# Mutations at the interface between a nanobody and 6-O-methylguanine DNA methyltransferase

The surface that this nanobody covers consists mainly of strands and an adjoining loop rich in charged residues, with helices at its margins. It belongs to the DNA repair protein 6-O-methylguanine DNA methyltransferase. Every structure and outcome described here is computed rather than measured.

Target sequence: MDNETKKDLDLQHSHWEKHWDHSKNPQSFFESPSNAVKIAAKQFKKKGNTKVLELGGGLGRDTLYLAKQGFQVHVLEYTEKGVQTIRDKAKAAGLIDSIIVIQHDVRESLPFEKDYFDYCFSHMLYCMAFTNKELEFLSQEIKRVLKQSAINVYTVRNTKDSMFGTGTHKGGNMYEIQGFIINFFDEIMIKRLSKGFELLEINEFEEGELPKRLYSVTLKKI

Starting nanobody sequence: QVQLVETGGGLVQPGGSLRLSCAASGFDIRYYATGWARQVPGKGLEWVSYIITKNSIYYQSSVKGRFTISRDNAKSTVYLQMNSLKPEDTAVYYCARAKSGAPRLENVDDADYWGQGTQVTVSS

Here is the predicted structure of the unmutated complex.
Amino acid sequence: MDNETKKDLDLQHSHWEKHWDHSKNPQSFFESPSNAVKIAAKQFKKKGNTKVLELGGGLGRDTLYLAKQGFQVHVLEYTEKGVQTIRDKAKAAGLIDSIIVIQHDVRESLPFEKDYFDYCFSHMLYCMAFTNKELEFLSQEIKRVLKQSAINVYTVRNTKDSMFGTGTHKGGNMYEIQGFIINFFDEIMIKRLSKGFELLEINEFEEGELPKRLYSVTLKKI
Amino acid sequence: QVQLVETGGGLVQPGGSLRLSCAASGFDIRYYATGWARQVPGKGLEWVSYIITKNSIYYQSSVKGRFTISRDNAKSTVYLQMNSLKPEDTAVYYCARAKSGAPRLENVDDADYWGQGTQVTVSS
């Protein structure tokens, strides 16, 4: 039931707040940009005030990178610590005019009019504890706020990840591992979330020493 | 046409309460920052509070803890609950909508539409 998964994600809030508390996890504060954002940014063509929507900014490693590449970034972040950290980093880097931070739960309507953004980017957001209905709603909201022919790039942990099938099973491809709920993606899930988009590319890549095994998915709004 | 219509103003004694309502039409209030400014007699316009999402709310320091902004998306209405009112809260209160994509209502140029205002008078 959607209420059970909504409850699970709400319980994850405190866990994510602790994760972003740099006094307990100092490595997270100093992380460099992901390879995912570097590859996505190459796909994003700059043209005047190019606007990028980022979903799930965390502590802003990818947010800062996108702004430094010359994009205007609107970043939606769930946690208070993430929001405050991104604001502080933007101020320290002189990027306050290039980074707009909004505390927002993307299970709710995106706070923008239709056809506003040139691009959308998210790194390991879709594989959080979302129900299928919540992911479909998010996908259609992203479509609504993107301009015609705009590109959405998202990344997810996939079912080839060595952590898939470990920890506590939460239904479907969803597992709780060390307090985090991860919904591991397969291509069926990707195709389901491509309604209203042209699916341009699914690439496999690895991140970190484990490694995490991910899909990078590139969609074009029809 | 975009319209913002304020109600709920009036005369109240110090320490009293009022609830202002801003009925919005012609746009979806979920997609725009919306809030309240006030014109204190003899002073310029100042921002009081605004809401972007239920998790992104701003209050001016002088009203924080006394005023609460909220909205009802189904009724397309933004509210300002004003408690512990003081004589210095006496002003005309205006509802305003931010320009598309704007993350705040902190400067006059941040808003593209304004209501007609409602008078709040706090007096013995």

Residues are numbered sequentially along each chain, without an antibody numbering scheme. All three of the nanobody's binding loops, CDR1, CDR2 and CDR3, meet the target in the starting model.

## 1. Y to R at position 31 and Y to H at position 58

Binder Y31, in CDR1, rests against target F112, E113 and R144, while binder Y58, in CDR2, has no consistent partner. On this prediction, the two mutations would make binding stronger, and both are carried forward.

The new R31 keeps the tyrosine's neighbours and adds a salt bridge to target E141, and binder H58 meets target Q103. Other contacts shift, including the loss of a salt bridge between binder K54 and target E108. Pairing with E141 may outweigh repulsion from target R144, but neither mutation can be credited alone.

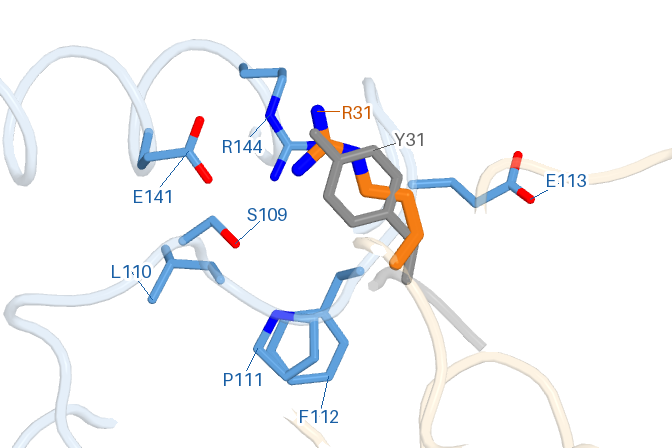
Y to R at position 31, with the old side chain gray, the new one orange, and target residues including F112, E113, E141 and R144 blue. These views use one predicted model apiece and draw its polar contacts as dashes; the text follows the consensus of the predictions, so the two can differ.

## 2. N to R at position 55

Binder N55, in CDR2, lies against target E108 and hydrogen bonds to it. With arginine, the modelled interface is better than that of the best design so far, and the mutation is kept.

R55 forms salt bridges with target D10 and E108, bonds to E108 through its backbone, and contacts target D105. A long, positive side chain plausibly suits this acidic cluster, despite the nearby target K6 and R107.

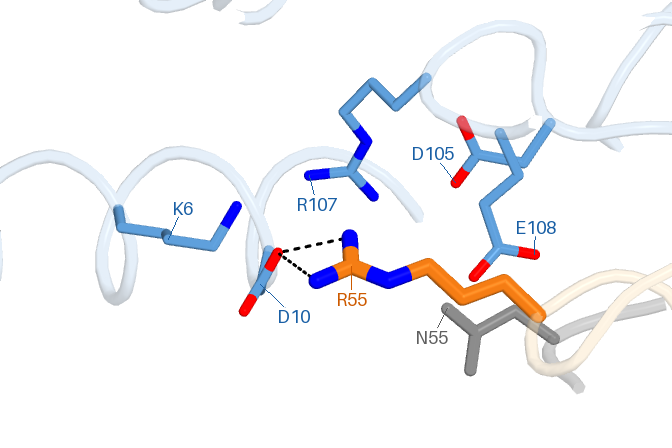
N to R at position 55, with target K6, D10, D105, R107 and E108.

## 3. T to S at position 53

Binder T53, in CDR2, touches target H104 and E108 and hydrogen bonds to the latter. The serine variant's predicted engagement with the target intensifies, making it the best design so far.

S53 retains both interactions with E108 but no longer touches H104. Removing a methyl group may let the loop settle more comfortably, though the contacts do not explain the gain.

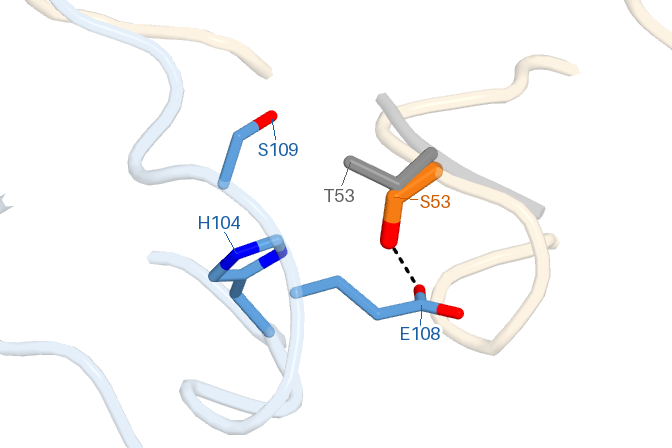
T to S at position 53, with target H104, E108 and S109.

## 4. R to K at position 30 and R to G at position 55

Binder R30, in CDR1, grazes target S109, L110 and P111, while binder R55 bridges target D10 and E108. The computed verdict on this pair is strongly detrimental, and both mutations are discarded.

The variant cannot be placed reliably on the target. Losing the R55 salt bridges is a plausible cause, although the two effects cannot be separated.

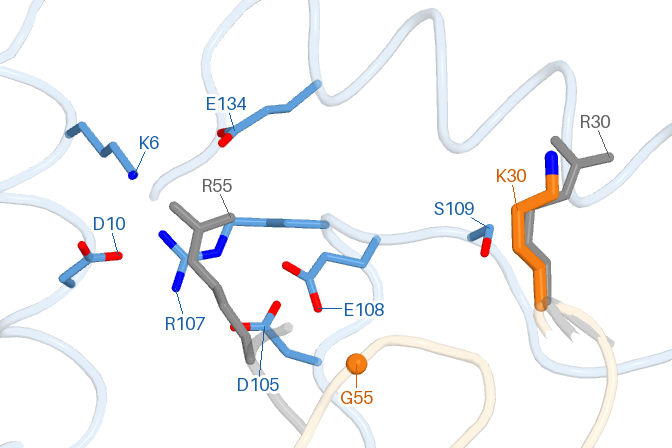
R to G at position 55 and R to K at position 30, laid onto the earlier design's pose, with target D10, D105, E108 and S109.

## 5. G to S at position 101

Binder G101, in CDR3, hydrogen bonds through its backbone to H74 on a target strand. Serine is expected to bring a large loss in affinity, so glycine stays.

The bond to H74 survives, but binder R31 loses its packing against target F112 and E113. Accommodating even a small side chain here may displace the nanobody enough to disturb CDR1.

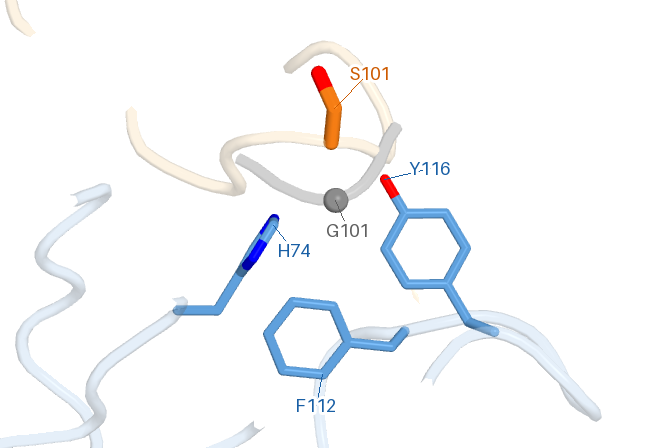
G to S at position 101, with target H74, F112 and Y116.

## 6. P to W at position 103

Binder P103, in CDR3, sits on a hydrophobic patch formed by target I102, P111 and F112. Relative to the best design so far, predicted binding deteriorates sharply, and proline is retained.

No dependable bound arrangement emerges. Tryptophan is hydrophobic too, but it is probably too bulky for this patch, and it lacks proline's restraint on the backbone.

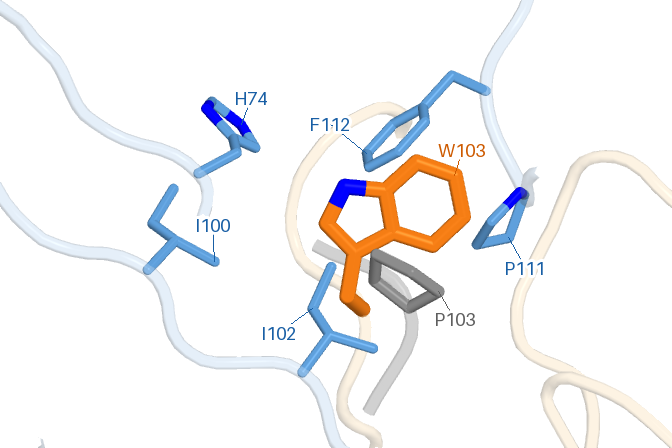
P to W at position 103, with target I102, P111 and F112.

## 7. R to K at position 31

Binder R31 pairs with target E141, lies against target F112, E113 and R144, and shares a backbone-to-backbone hydrogen bond with F112. On this prediction, lysine would make binding much weaker, and it is not adopted.

K31 forms its salt bridge with E113 instead, loses the backbone bond, and remains near the positive R144 without packing against it. Since the charge is unchanged, arginine's reach and flat guanidinium group seem to matter.

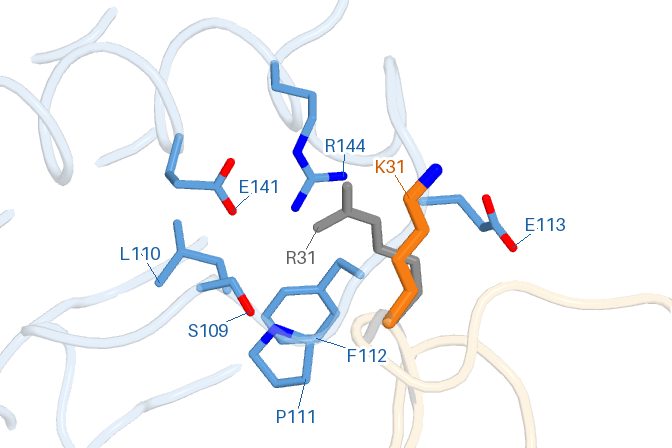
R to K at position 31, with target F112, E113, E141 and R144.

## 8. R to H at position 30

Binder R30 makes only glancing contact with the target loop at S109, L110 and P111. With histidine, the modelled interface is worse than that of the best design so far, which stands.

H30 still brushes S109 and P111. So small a change in contacts does not explain the result.

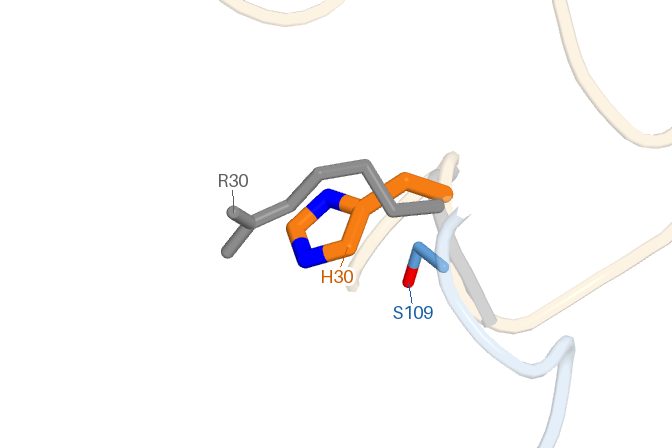
R to H at position 30, with target S109.

## 9. R to F at position 30

An uncharged aromatic ring replaces the same binder arginine at the edge of the target loop. This variant's predicted engagement fades, and R30 remains.

F30 skims the same target residues as arginine, but the neighbouring binder R31 loses its backbone bond to target F112. Position 30 may act indirectly, through the shape of CDR1 or through its charge, which histidine would also largely remove.

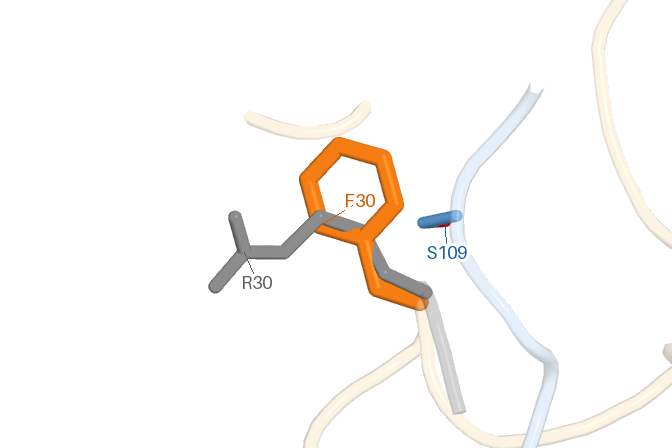
R to F at position 30, with target S109.

## 10. S to F at position 100 and G to Y at position 101

In CDR3, binder S100 lightly touches target Y116, and binder G101 bonds to target H74. The computed verdict is severely detrimental, and neither mutation is kept.

The prediction settles on no trustworthy pose. Adjacent aromatic rings probably crowd the interface, consistent with the result for serine at position 101, but the contribution of F100 is unknown.

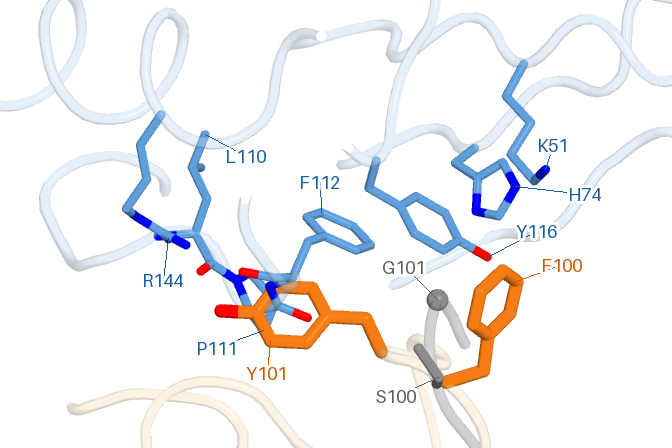
S to F at position 100 and G to Y at position 101, laid onto the earlier design's pose, with target H74, F112 and Y116.

## 11. R to M at position 30 and S to Y at position 56

Binder R30 grazes the target loop, while binder S56, in CDR2, hydrogen bonds to target H104 and the backbone of target D105. The expected result is a large loss in affinity, and the pair is set aside.

M30 remains peripheral. Y56 lies across target Q103, H104 and D105, keeping the bond to D105 but losing that to H104. Binder R55 gains a salt bridge to D105 and binder S100 a backbone bond to target Y116, yet binder R31, I52 and S53 each give up an interaction. Tyrosine may wedge CDR2 out of place, although methionine could share the responsibility.

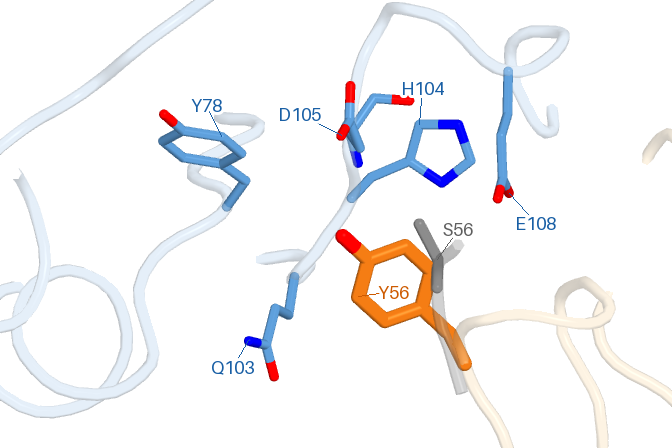
S to Y at position 56, with target Q103, H104 and D105.

## 12. R to L at position 31

Binder R31 lies along target F112, E113 and R144 and reaches target E141. Relative to the best design so far, predicted binding deteriorates with leucine, so arginine is retained.

L31 keeps only the packing against F112 and E113. The penalty is milder than with lysine, perhaps because leucine, while also missing E141, places no positive charge beside R144.

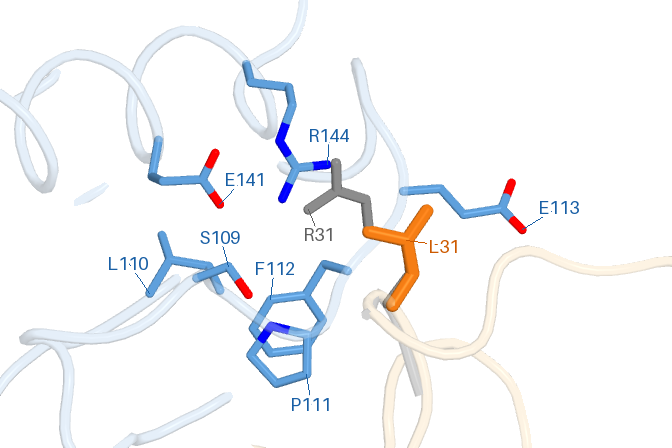
R to L at position 31, with target F112, E113, E141 and R144.

## 13. R to L at position 104

Binder R104, in CDR3, hydrogen bonds to the backbone of target V101 and sits near the like charge of target R87. On this prediction, leucine would make binding far weaker, and it is discarded.

The variant has no well-defined position on the target. Leucine's side chain cannot donate a hydrogen bond, which suggests that the link to V101 is worth more than relief from repulsion.

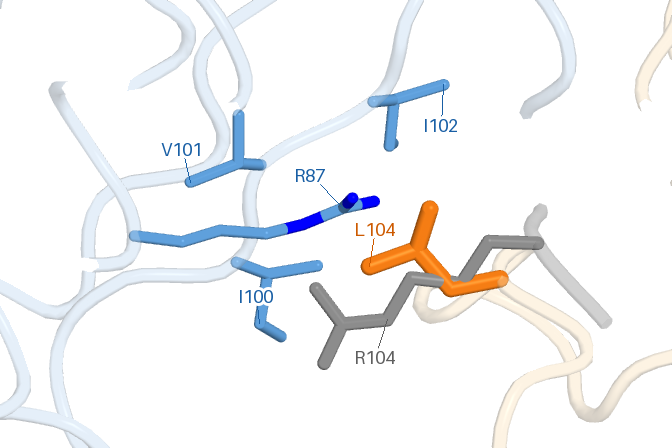
R to L at position 104, with target R87, I100, V101 and I102.

## 14. G to V at position 101

A branched side chain is added at binder G101, whose backbone bonds to target H74. The modelled interface is far worse than that of the best design so far, and glycine stays.

No credible complex is obtained. Together with the serine variant, this suggests that the position needs glycine's small size or its unusual backbone freedom.

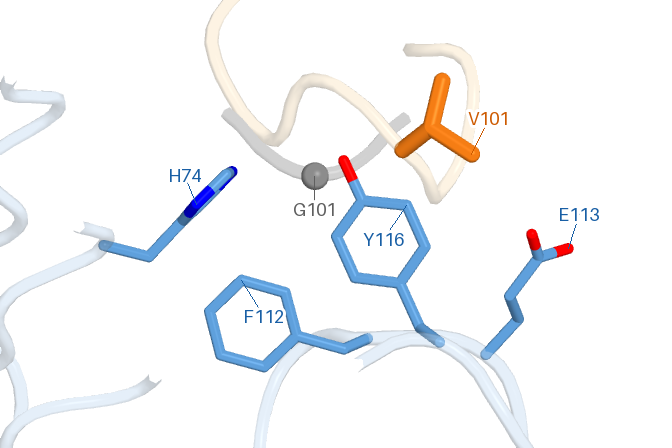
G to V at position 101, with target H74, F112, E113 and Y116.

## 15. R to N at position 55

Binder R55, which bridges target D10 and E108, reverts to its starting residue, now with serine at position 53. The computed verdict is strongly detrimental, and arginine is kept.

N55 only brushes target Q103, D105 and E108. Binder P103 gains contact with target I100, but binder I52 and S53 lose packing and binder R31 loses its backbone bond. The salt bridges thus appear to help seat the wider interface.

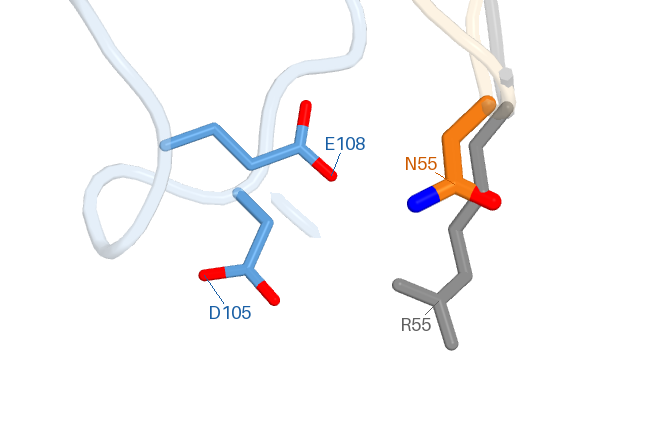
R to N at position 55, with the old binder laid onto the new pose beside target D105 and E108.

## What the target wants from a binder

The best design overall is variant 3, which combines Y to R at position 31, T to S at position 53, N to R at position 55 and Y to H at position 58. It is predicted to bind far better than the starting nanobody, with a confidently modelled interface.

Final nanobody sequence: QVQLVETGGGLVQPGGSLRLSCAASGFDIRRYATGWARQVPGKGLEWVSYIISKRSIHYQSSVKGRFTISRDNAKSTVYLQMNSLKPEDTAVYYCARAKSGAPRLENVDDADYWGQGTQVTVSS

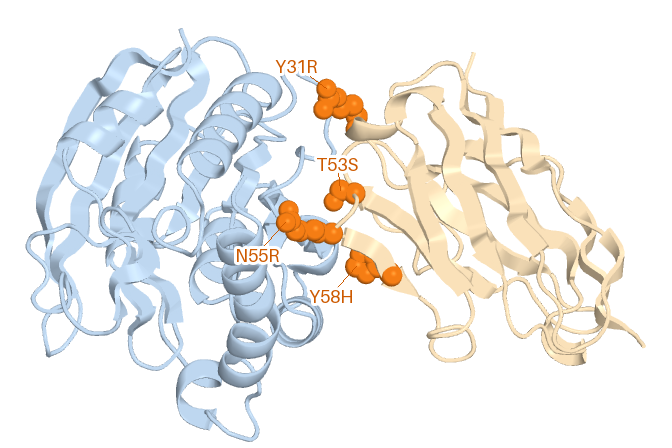
The whole final complex, with the target pale blue, the binder pale orange, and side chains that differ from the start as orange spheres.

The predictions favor arginine at binder positions 31 and 55, where it reaches target E141 and the target's D10 and E108 pair, respectively. They also favor arginine at binder position 104, which bonds to a target strand, and at position 30, for less evident reasons. Nearby positive charge on the target is not sufficient grounds to remove an arginine.

Elsewhere the predictions favor compact binder residues: serine at 53 and probably 56 for hydrogen bonding, glycine at 101, and proline at 103 on the hydrophobic patch. Untested supporting contacts include binder Y32, I52 and E106 with target E113, P111 and R87, respectively. The changes to avoid are shortening or neutralizing the arginines, adding a side chain at position 101, and placing bulky rings where the CDRs lie close to the target.